A tyrosine in a loop is the only aromatic residue at this site on the Bola-like protein from Dothideomycetes. The rest is mostly β-strand surface, together with a glycine-rich loop and a helix that contributes a glutamate. The binder is an antibody Fv, numbered sequentially along each chain. All structures and effects described here come from a structural model and are plausible but unverified predictions.

Target sequence: MKLYSSASAVEAPDYLSEAERKVFTIIQEGLQPTKLEVQDISGGCGSMYGIDIVSEKFVGLPVIKQHRLVNQVLGEEIKKWHGVQLKTKAP

Starting Fv: VH: EVQLLESGGGLVQPGGSLRLSCAASGFTFSSYLMSWVRQAPGKGLEWVSSISRGGGRTYYADSVKGRFTISRDNSKNTLYLQMNSLRAEDTAVYYCARADGTDSDSIGAMDVWGQGTTVTVSS VL: QAVLTQPASLSASPGASASLTCTLRSGISMDIYVIYWYQQKPGSPPQYLLRYFSDSFKQQGSGVPSRFSGSKDASANAGILLISGLQSEDEADYYCMIRHRQMAVFGGGTKLTVL

Predicted structure:
């Protein structure tokens, strides 16, 4: 049995709703962020999110490409939403 | 007419217990997340606790966690707050508030408030 | 831990505008939060005024006059309640609130005096 090293990965917090946890986990796996906050801003309907991400994968990218990368990682999930506000930053 | 009416406040010694009630009328109570918010004399608003529409999820401020229990009886249109191990800093007016539910179990705008019931914890 | 900071008091003249700020501590970005505003007059419970996330996602409370509006100042990491055309009845305490980690967090409140 092999253990994966994930020393920089954030863990999904206990306070997340099921919908928020799903989004958190997708981003965690796709972007290995050092900071991640996920907020369902649609009053719990899971259709609109505010997301704050710090990831080394953003280094050297302008914001528009950072957001494009997040959209790619979210894939089919983001297509279900009415909207999203992204805040992205390189470390 | 949408109304919330709190009751059960009073004077209690430290370490004592009280149970607050909030009677709801004029709306479908079971469709809304409900909250308790308190205000100490001369102070600001402090959120205490919230409960989901069916009662399956409850949330508490750190200052009351383990001492207070929120509950609801949807058949009686009533919200409750059981307060145990009361402390002087729990002295406040306690408000019952309705979240503006868009069929959500998330804390949203508190769009209806009761008049409050006063809890005084003093020796 | 989220903390919302409001100035304790603010004064403005009738007919003028008041801009009430609600600052979220650094390290937590206001950009991803819905900010809620409440008015409280002496001896009364609070009343919901409005919520603001963005110009395309905001909501006025029932019966709240349009001279009350919300916005955000990203450089200050703050929400703003703007009250234009101040009337004497606007004298009250104003609280901001966010939902953070399944908890409601209130600011300390601003007492608005209309002189």
């Amino acid at each position: 049995m092999k253990l994966y090293s994930s020393a920089s990965a954030v863990e999904a917090p206990d306070y997340l709703s099921e919908a928020e946890r799903k989004v958190f986990t997708i981003i965690q796996e796709g972007l290995q962020p050092t900071k991640l906050e996920v907020q369902d801003i649609s009053g719990g309907c899971g259709s609109m999110y505010g997301i704050d991400i710090v990831s080394e994968k953003f280094v050297g990218l302008p914001v528009i490409k950072q957001h494009r990368l997040v959209n790619q990682v979210l894939g089919e999930e983001i297509k279900k939403w009415h909207g999203v506000q992204l805040k992205t930053k390189a470390p | 007419e949408v109304q919330l009416l709190e009751s059960g406040g009073g004077l209690v010694q430290p370490g004592g217990s009280l149970r607050l009630s909030c009677a709801a009328s004029g709306f479908t109570f079971s469709s809304y997340l409900m909250s308790w918010v308190r205000q100490a004399p001369g102070k600001g608003l402090e959120w205490v606790s919230s409960i989901s529409r069916g009662g399956g999820r409850t949330y508490y401020a750190d200052s009351v966690k383990g001492r207070f229990t929120i509950s609801r009886d949807n058949s009686k249109n009533t919200l409750y707050l059981q307060m145990n191990s009361l402390r002087a800093e729990d002295t406040a007016v306690y408000y019952c508030a309705r979240a503006d539910g868009t069929d959500s179990d998330s804390i949203g705008a508190m769009d209806v408030w009761g008049q409050g019931t006063t809890v005084t914890v003093s020796s | 831990q989220a903390v919302l900071t409001q100035p304790a008091s603010l004064s403005a003249s009738p007919g003028a505008s008041a801009s009430l700020t609600c600052t979220l501590r650094s390290g937590i970005s206001m950009d991803i939060y819905v900010i809620y505003w409440y008015q409280q007059k002496p001896g009364s419970p609070p009343q919901y005024l409005l919520r603001y996330f963005s110009d395309s996602f905001k909501q006025q409370g029932s019966g709240v006059p349009s001279r009350f509006s919300g916005s955000k100042d990203a450089s200050a990491n703050a929400g703003i309640l703007l009250i234009s055309g101040l009337q004497s009845e606007d004298e009250a305490d104003y609280y901001c609130m966010i939902r953070h980690r399944q908890m409601a967090v209130f600011g300390g409140g601003t007492k608005l005096t209309v002189l």

Binder residues carry the prefix VH or VL, and residues without a prefix belong to the target. At the start, CDR-L1 lies across the strands, CDR-L2 covers Ile41 and Met48, CDR-L3 reaches Tyr15, Glu20 and Glu37, and CDR-H3 touches Gly43. Each candidate is compared with the template, meaning the best design up to that point.

VL R99Y replaces a CDR-L3 arginine that forms a salt bridge with Glu20 in the target's helix. The candidate shows a loss of predicted affinity, and the template stands. The model cannot place the mutant on the target with confidence, so its contacts are unknown. Tyrosine has no positive charge to offer the glutamate, which probably accounts for the loss.

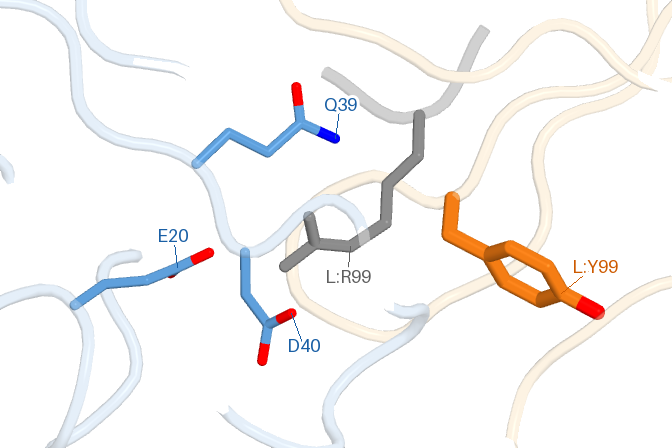
VL R99Y near Glu20, Gln39 and Asp40, with the old side chain in gray, the new one in orange and target residues in blue. The close-ups each come from a single predicted structure, whose polar contacts are dashed; the text follows the consensus of the predictions, so the two can differ.

VL I32V shortens a CDR-L1 isoleucine that rests on the strand residues Gly50, Ile51 and Asp52. The computed binding outlook is negative, and the mutation is dropped. No reliable bound structure emerges. Because Gly50 has no side chain, it plausibly leaves a hollow in the sheet that valine, smaller by one carbon, fills less completely.

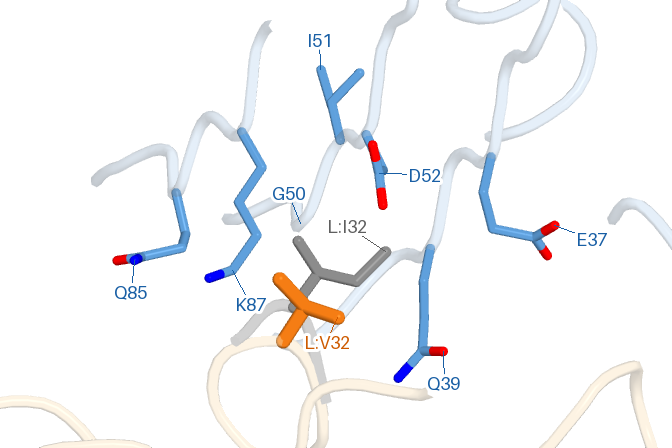
VL I32V shown with Gly50, Ile51, Asp52 and neighboring strand residues.

VL Q102N shortens the CDR-L3 glutamine that lies against Tyr15. The predicted hold on the target is tighter, and this candidate becomes the template. VL Asn102 makes a hydrogen bond to the backbone of Tyr15. The shorter side chain appears to put the same amide group at a better distance from the loop's main chain.

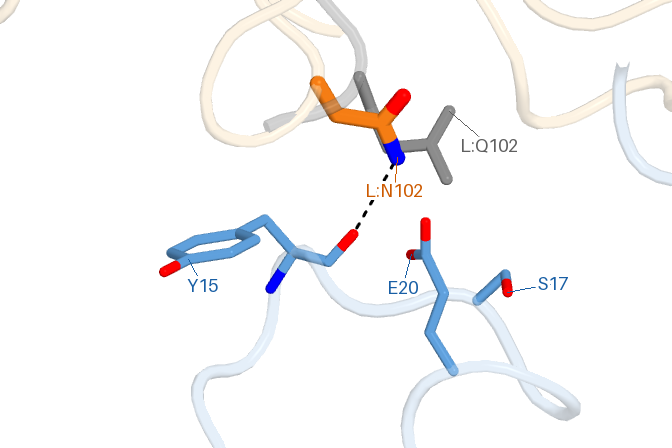
VL Q102N beside Tyr15, Ser17 and Glu20.

VL F57H exchanges a CDR-L2 phenylalanine that sits against Ile41 and Met48. The Fv bearing it performs about like the template in the model, so the template is unchanged. Histidine keeps the Met48 contact and replaces the packing against Ile41 with a hydrogen bond to that residue's backbone. The polar gain and nonpolar loss may roughly cancel.

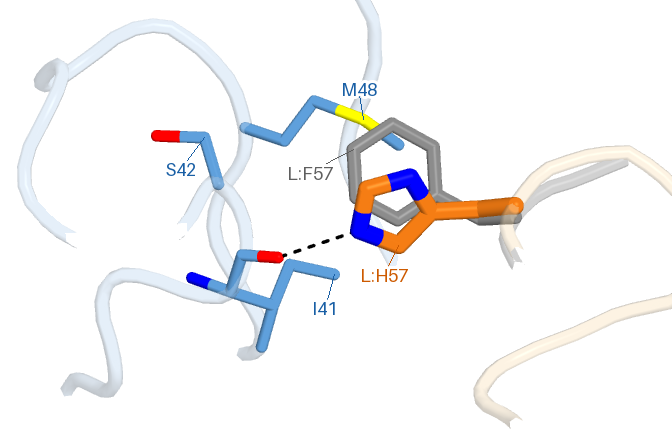
VL F57H beside Ile41, Ser42 and Met48.

VH T102S removes a methyl group from a CDR-H3 threonine that only grazes Gly43. The substitution is essentially neutral for predicted affinity and is not retained. Serine makes no lasting contact with the target, and so marginal a touch presumably leaves little to lose.

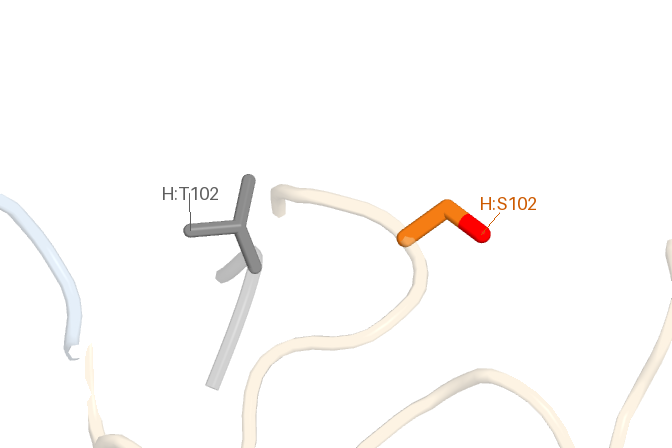
VH T102S, with the old binder superimposed on the new pose and no target residue near enough to draw.

VL R99Y is applied to the template containing VL Asn102, in which the arginine pairs with Glu20 and also hydrogen-bonds to Gln39 through both side chain and backbone. Modelled binding gets much worse, and the arginine stays. Again the model settles on no trustworthy complex. A rigid, neutral ring seems a poor substitute for a long cation that can reach both helix and strand.

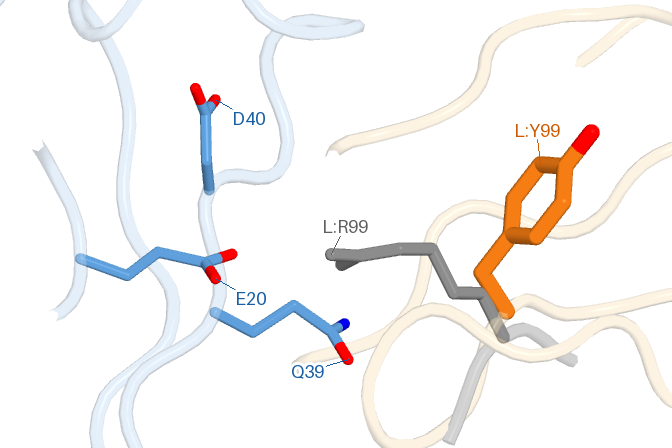
VL R99Y shown with Glu20, Gln39 and Asp40.

VL S29N enlarges a CDR-L1 serine that touches Lys87. The result is a gain in predicted affinity, and the mutation joins VL Q102N in the template. Asparagine keeps the Lys87 contact, while VL Tyr33, further along the loop, gains packing and a hydrogen bond with Glu37. The benefit may therefore be indirect, arising from how CDR-L1 settles onto the sheet.

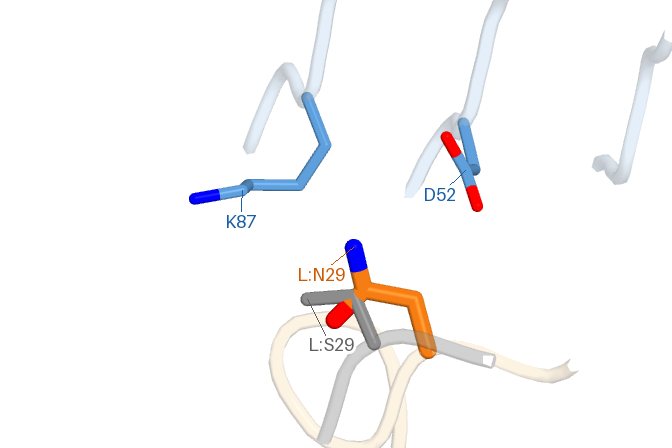
VL S29N beside Asp52 and Lys87.

VL I32L moves the branch point of the isoleucine, which in this template contacts Glu37, Gly50 and Ile51. The predicted outlook for binding is strongly negative, and the candidate is set aside. Its position on the target is too uncertain to interpret. Since leucine and isoleucine match in size and are similarly hydrophobic, shape is the likely issue.

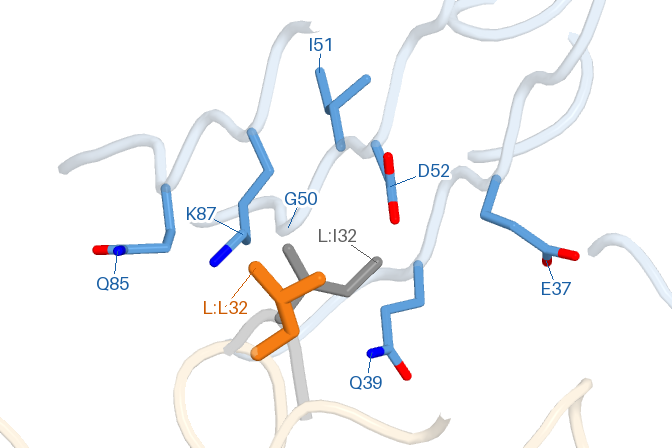
VL I32L among Glu37, Gly50, Ile51 and nearby strand residues.

VL I28L makes the same exchange at a CDR-L1 position that only brushes Glu37. The modelled hold is neither appreciably tighter nor looser, and the template is kept. Leucine has no persistent target contact, and VL Tyr33 loses its packing against Glu37 at no evident cost. Branching probably matters less at the margin of the interface.

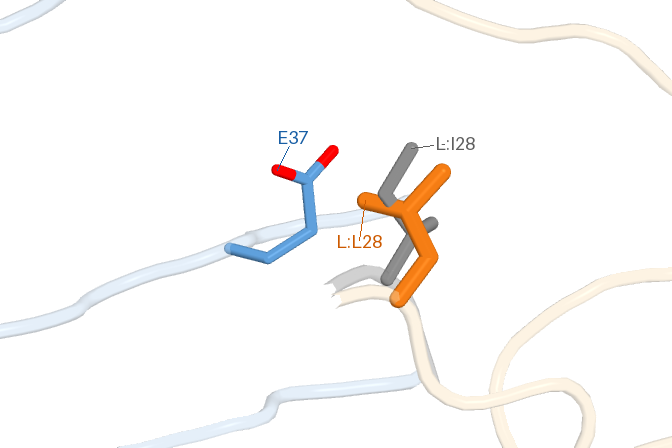
VL I28L shown with Glu37.

VL R99N puts a short, neutral amide in place of the arginine that engages Glu20 and Gln39. This Fv falls far short of the template in the prediction and is not carried forward. Its backbone still bonds to Gln39, but the salt bridge and side-chain hydrogen bond vanish, and VL Tyr33 releases Glu37. Elsewhere, VL Arg101 gains bonds to Tyr15 and Glu37, and VL Ile32 reaches Gln85. These additions apparently cannot make up for the arginine's charge and reach.

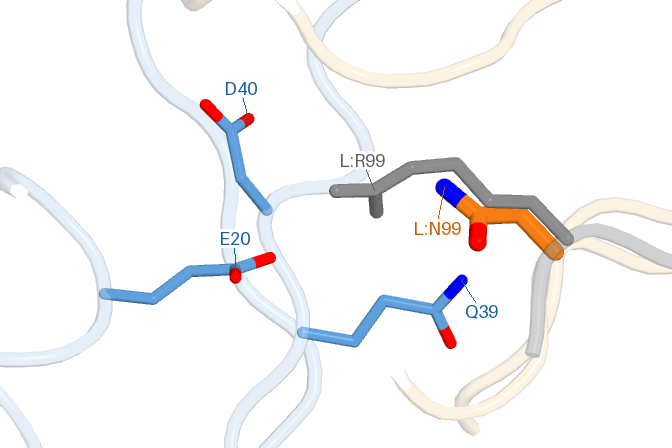
VL R99N near Glu20, Gln39 and Asp40.

VL N102I places a branched hydrocarbon at the CDR-L3 asparagine, which in the current template's model makes only light contact with Tyr15. The substitution reduces predicted affinity, so asparagine remains. Isoleucine does lie against Tyr15, and the contacts alone do not explain the loss. One possibility is that the position needs a side chain able to hydrogen-bond to the loop backbone.

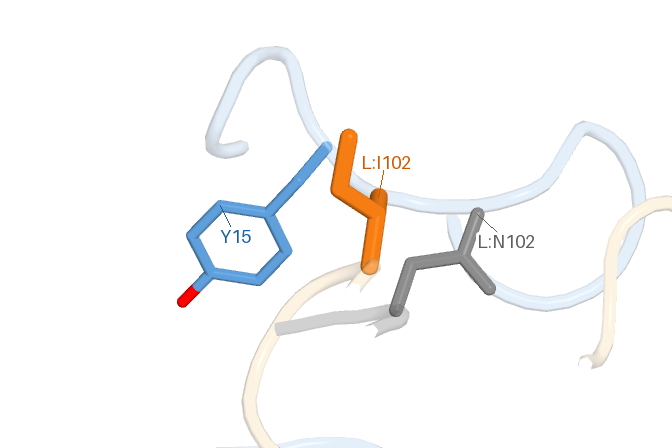
VL N102I beside Tyr15.

VL I32N introduces a polar amide where isoleucine covers Glu37, Gly50 and Ile51. Computed binding becomes far weaker, and the template is unchanged. The model offers no dependable docking for this candidate. Burying an amide here would probably cost its hydrogen bonds to water while also giving up nonpolar packing.

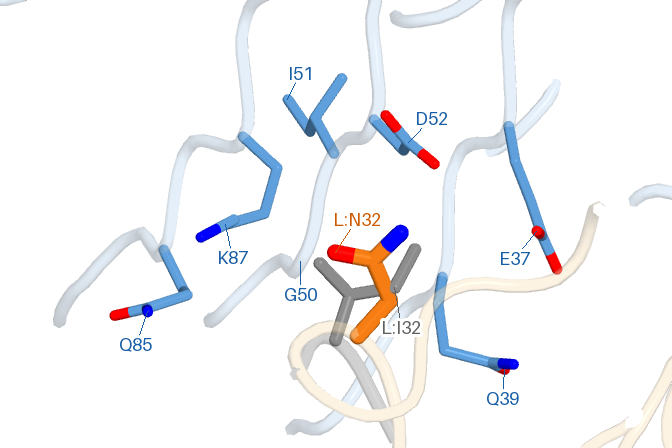
VL I32N superimposed on the earlier design's pose, with Glu37, Gly50, Ile51 and their neighbors.

VL N102Y installs an aromatic ring in place of the asparagine that skims Tyr15. The candidate shows a large loss of predicted affinity and is discarded. The new tyrosine contacts Tyr15, but VL Arg99 loses its side-chain hydrogen bond to Gln39. The extra bulk may displace CDR-L3, so that a local contact comes at the expense of a neighbor's.

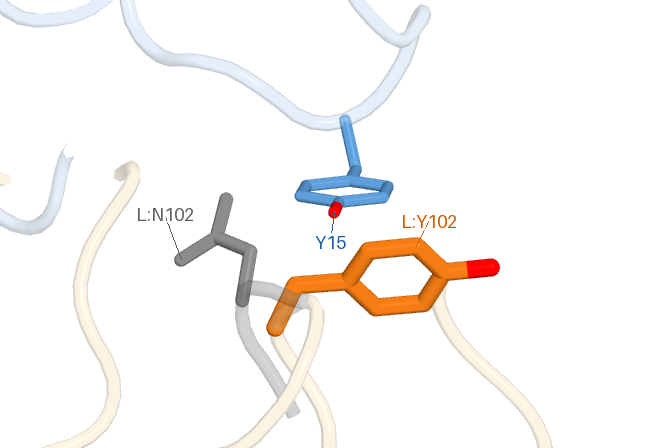
VL N102Y shown with Tyr15.

VL F57H is made in the template that now includes VL Asn29, where the phenylalanine contacts only Met48. The computed binding outlook is positive, and the mutation enters the template. Histidine again touches Met48 and hydrogen-bonds to the Ile41 backbone. This time there is no Ile41 packing to surrender, which may be why a previously neutral mutation helps in this background.

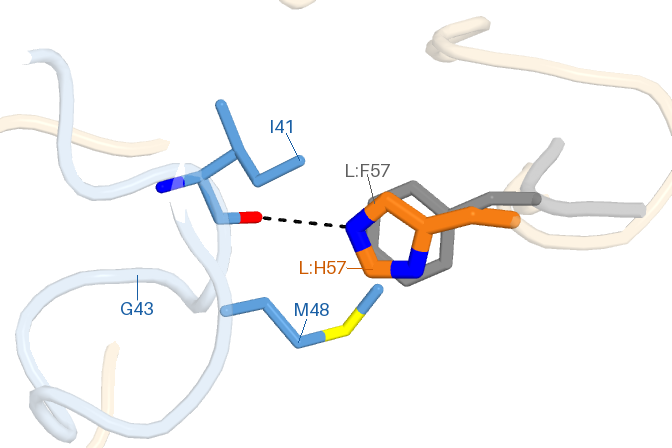
VL F57H beside Ile41, Gly43 and Met48.

VL D31P replaces a CDR-L1 aspartate that lies against Lys87 and forms a salt bridge with it. The predicted hold is much looser, and aspartate is retained. Proline merely grazes Gln85, VL Tyr33 loses Glu37, and VH Ser104 loses its bond to the Gly43 backbone. New contacts form between VL Asn29 and Asp52, VL Tyr33 and Gln39, and VH Asp103 and Gly44. Both the missing charge and proline's constraint on the backbone could contribute to the loss, and this candidate cannot separate them.

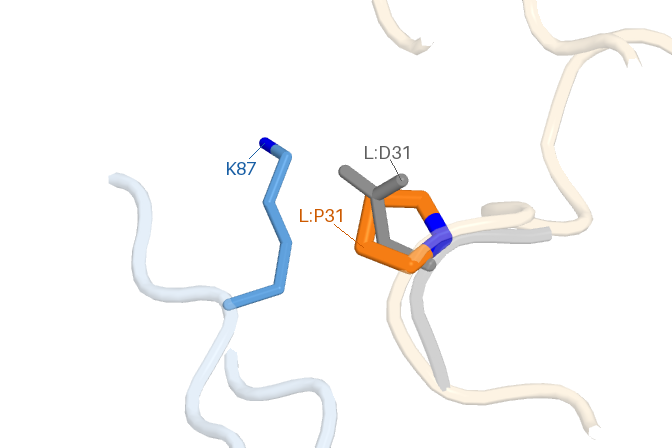
VL D31P beside Lys87.

VL R101F substitutes phenylalanine for a CDR-L3 arginine that leans on Tyr15. The Fv bearing it is predicted to underperform the template by a wide margin and is not kept. No convincing bound arrangement is found. The arginine pairs with Glu37 in some other models, including that of the starting design, so its charge may matter near this acidic surface even where only packing is evident.

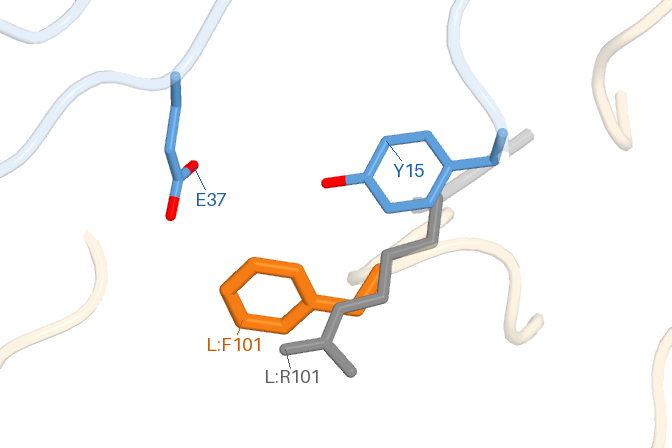
VL R101F near Tyr15 and Glu37.

VH D100E + D105N alters two CDR-H3 aspartates, neither of which is in stable contact with the target. Together the substitutions enhance predicted affinity, and both pass into the template. VH Glu100 remains out of contact, whereas VH Asn105 settles against Gly43 and Gly44. VH Thr102 now hydrogen-bonds to the backbones of both glycines and rests against Gly44, while VH Ser104 gives up its bond to Gly43. Removing a negative charge may let CDR-H3 approach the glycine loop more closely, although neither mutation is tested alone and the credit cannot be divided.

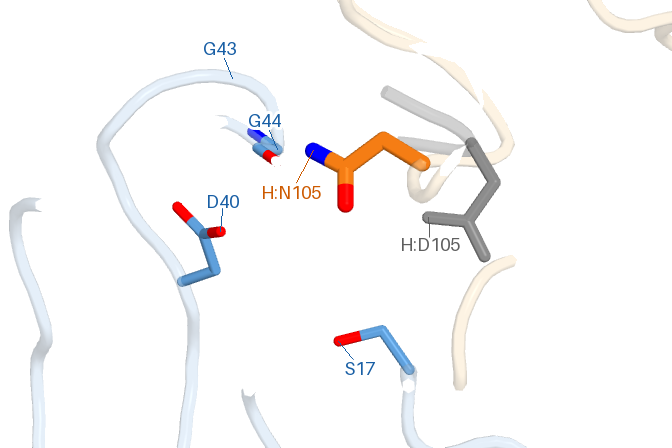
VH D105N shown with Ser17, Asp40, Gly43 and Gly44.

VL Y33K puts lysine in place of the CDR-L1 tyrosine that lies across Glu37 and Gln39 and hydrogen-bonds to both. Modelled binding gets much worse, and the template stands. Lysine forms a salt bridge with Glu37 and keeps a bond to Gln39, but the ring's packing is gone. VL Arg99 also loses its side-chain bond to Gln39, and VL Asn102 its bond to the Tyr15 backbone. A complementary charge seems to be worth less here than a ring that covers the strand and may steady CDR-L3.

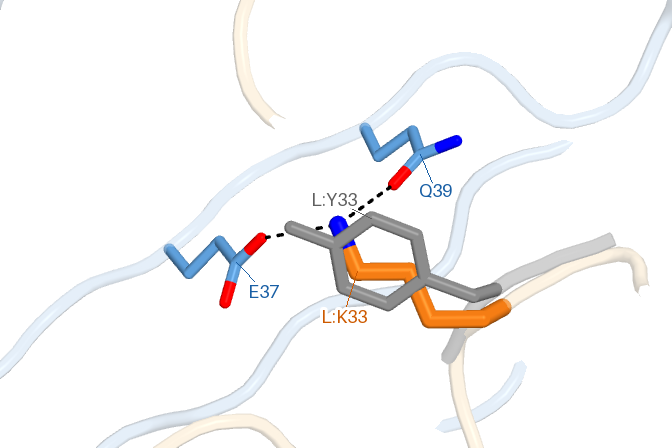
VL Y33K beside Glu37 and Gln39.

The best design overall combines VH D100E + D105N with VL S29N + F57H + Q102N. It ranks far above the starting Fv in predicted binding, and its interface is modelled with confidence.

Final Fv: VH: EVQLLESGGGLVQPGGSLRLSCAASGFTFSSYLMSWVRQAPGKGLEWVSSISRGGGRTYYADSVKGRFTISRDNSKNTLYLQMNSLRAEDTAVYYCARAEGTDSNSIGAMDVWGQGTTVTVSS VL: QAVLTQPASLSASPGASASLTCTLRSGINMDIYVIYWYQQKPGSPPQYLLRYFSDSHKQQGSGVPSRFSGSKDASANAGILLISGLQSEDEADYYCMIRHRNMAVFGGGTKLTVL

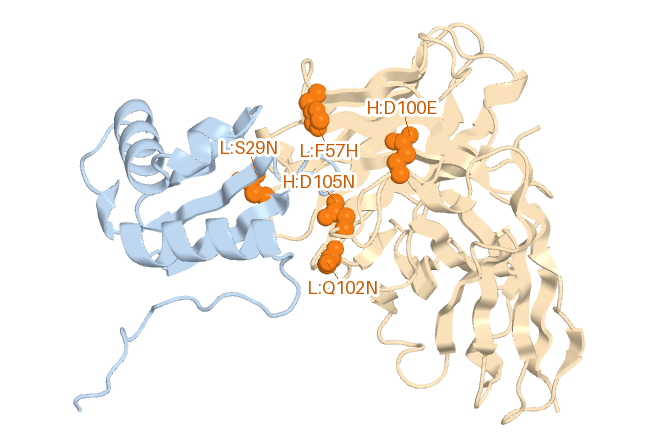
The whole final complex, with the target in pale blue, the binder in pale orange and side chains that differ from the start as orange spheres.

The predictions favor a binder that covers this target's strands with closely fitting side chains and matches the charges around them. VL carries most of the interface. VL Ile32 suits the surface over Gly50 and Ile51, where smaller, differently branched and polar replacements all fare worse. VL Tyr33 supplies both a ring and hydrogen bonding at Glu37 and Gln39. The model prefers a long cation at VL position 99 for Glu20 and Gln39, aspartate at VL position 31 opposite Lys87, and arginine over phenylalanine at VL position 101 beside Tyr15.

At the target's loops, the predictions favor modestly sized polar residues that can meet exposed backbone: VL Asn102 at Tyr15, VL His57 at Ile41, and VH Thr102, VH Ser104 and VH Asn105 along Gly43 and Gly44. VL Asn29 is preferred to serine near Lys87, and the histidine's advantage appears only once it is present. The changes to avoid, according to the model, are neutralizing the CDR-L3 arginines that face the target, reshaping VL Ile32, placing proline at VL position 31, putting a hydrophobic or bulky residue at VL position 102, and trading the ring of VL Tyr33 for a salt bridge.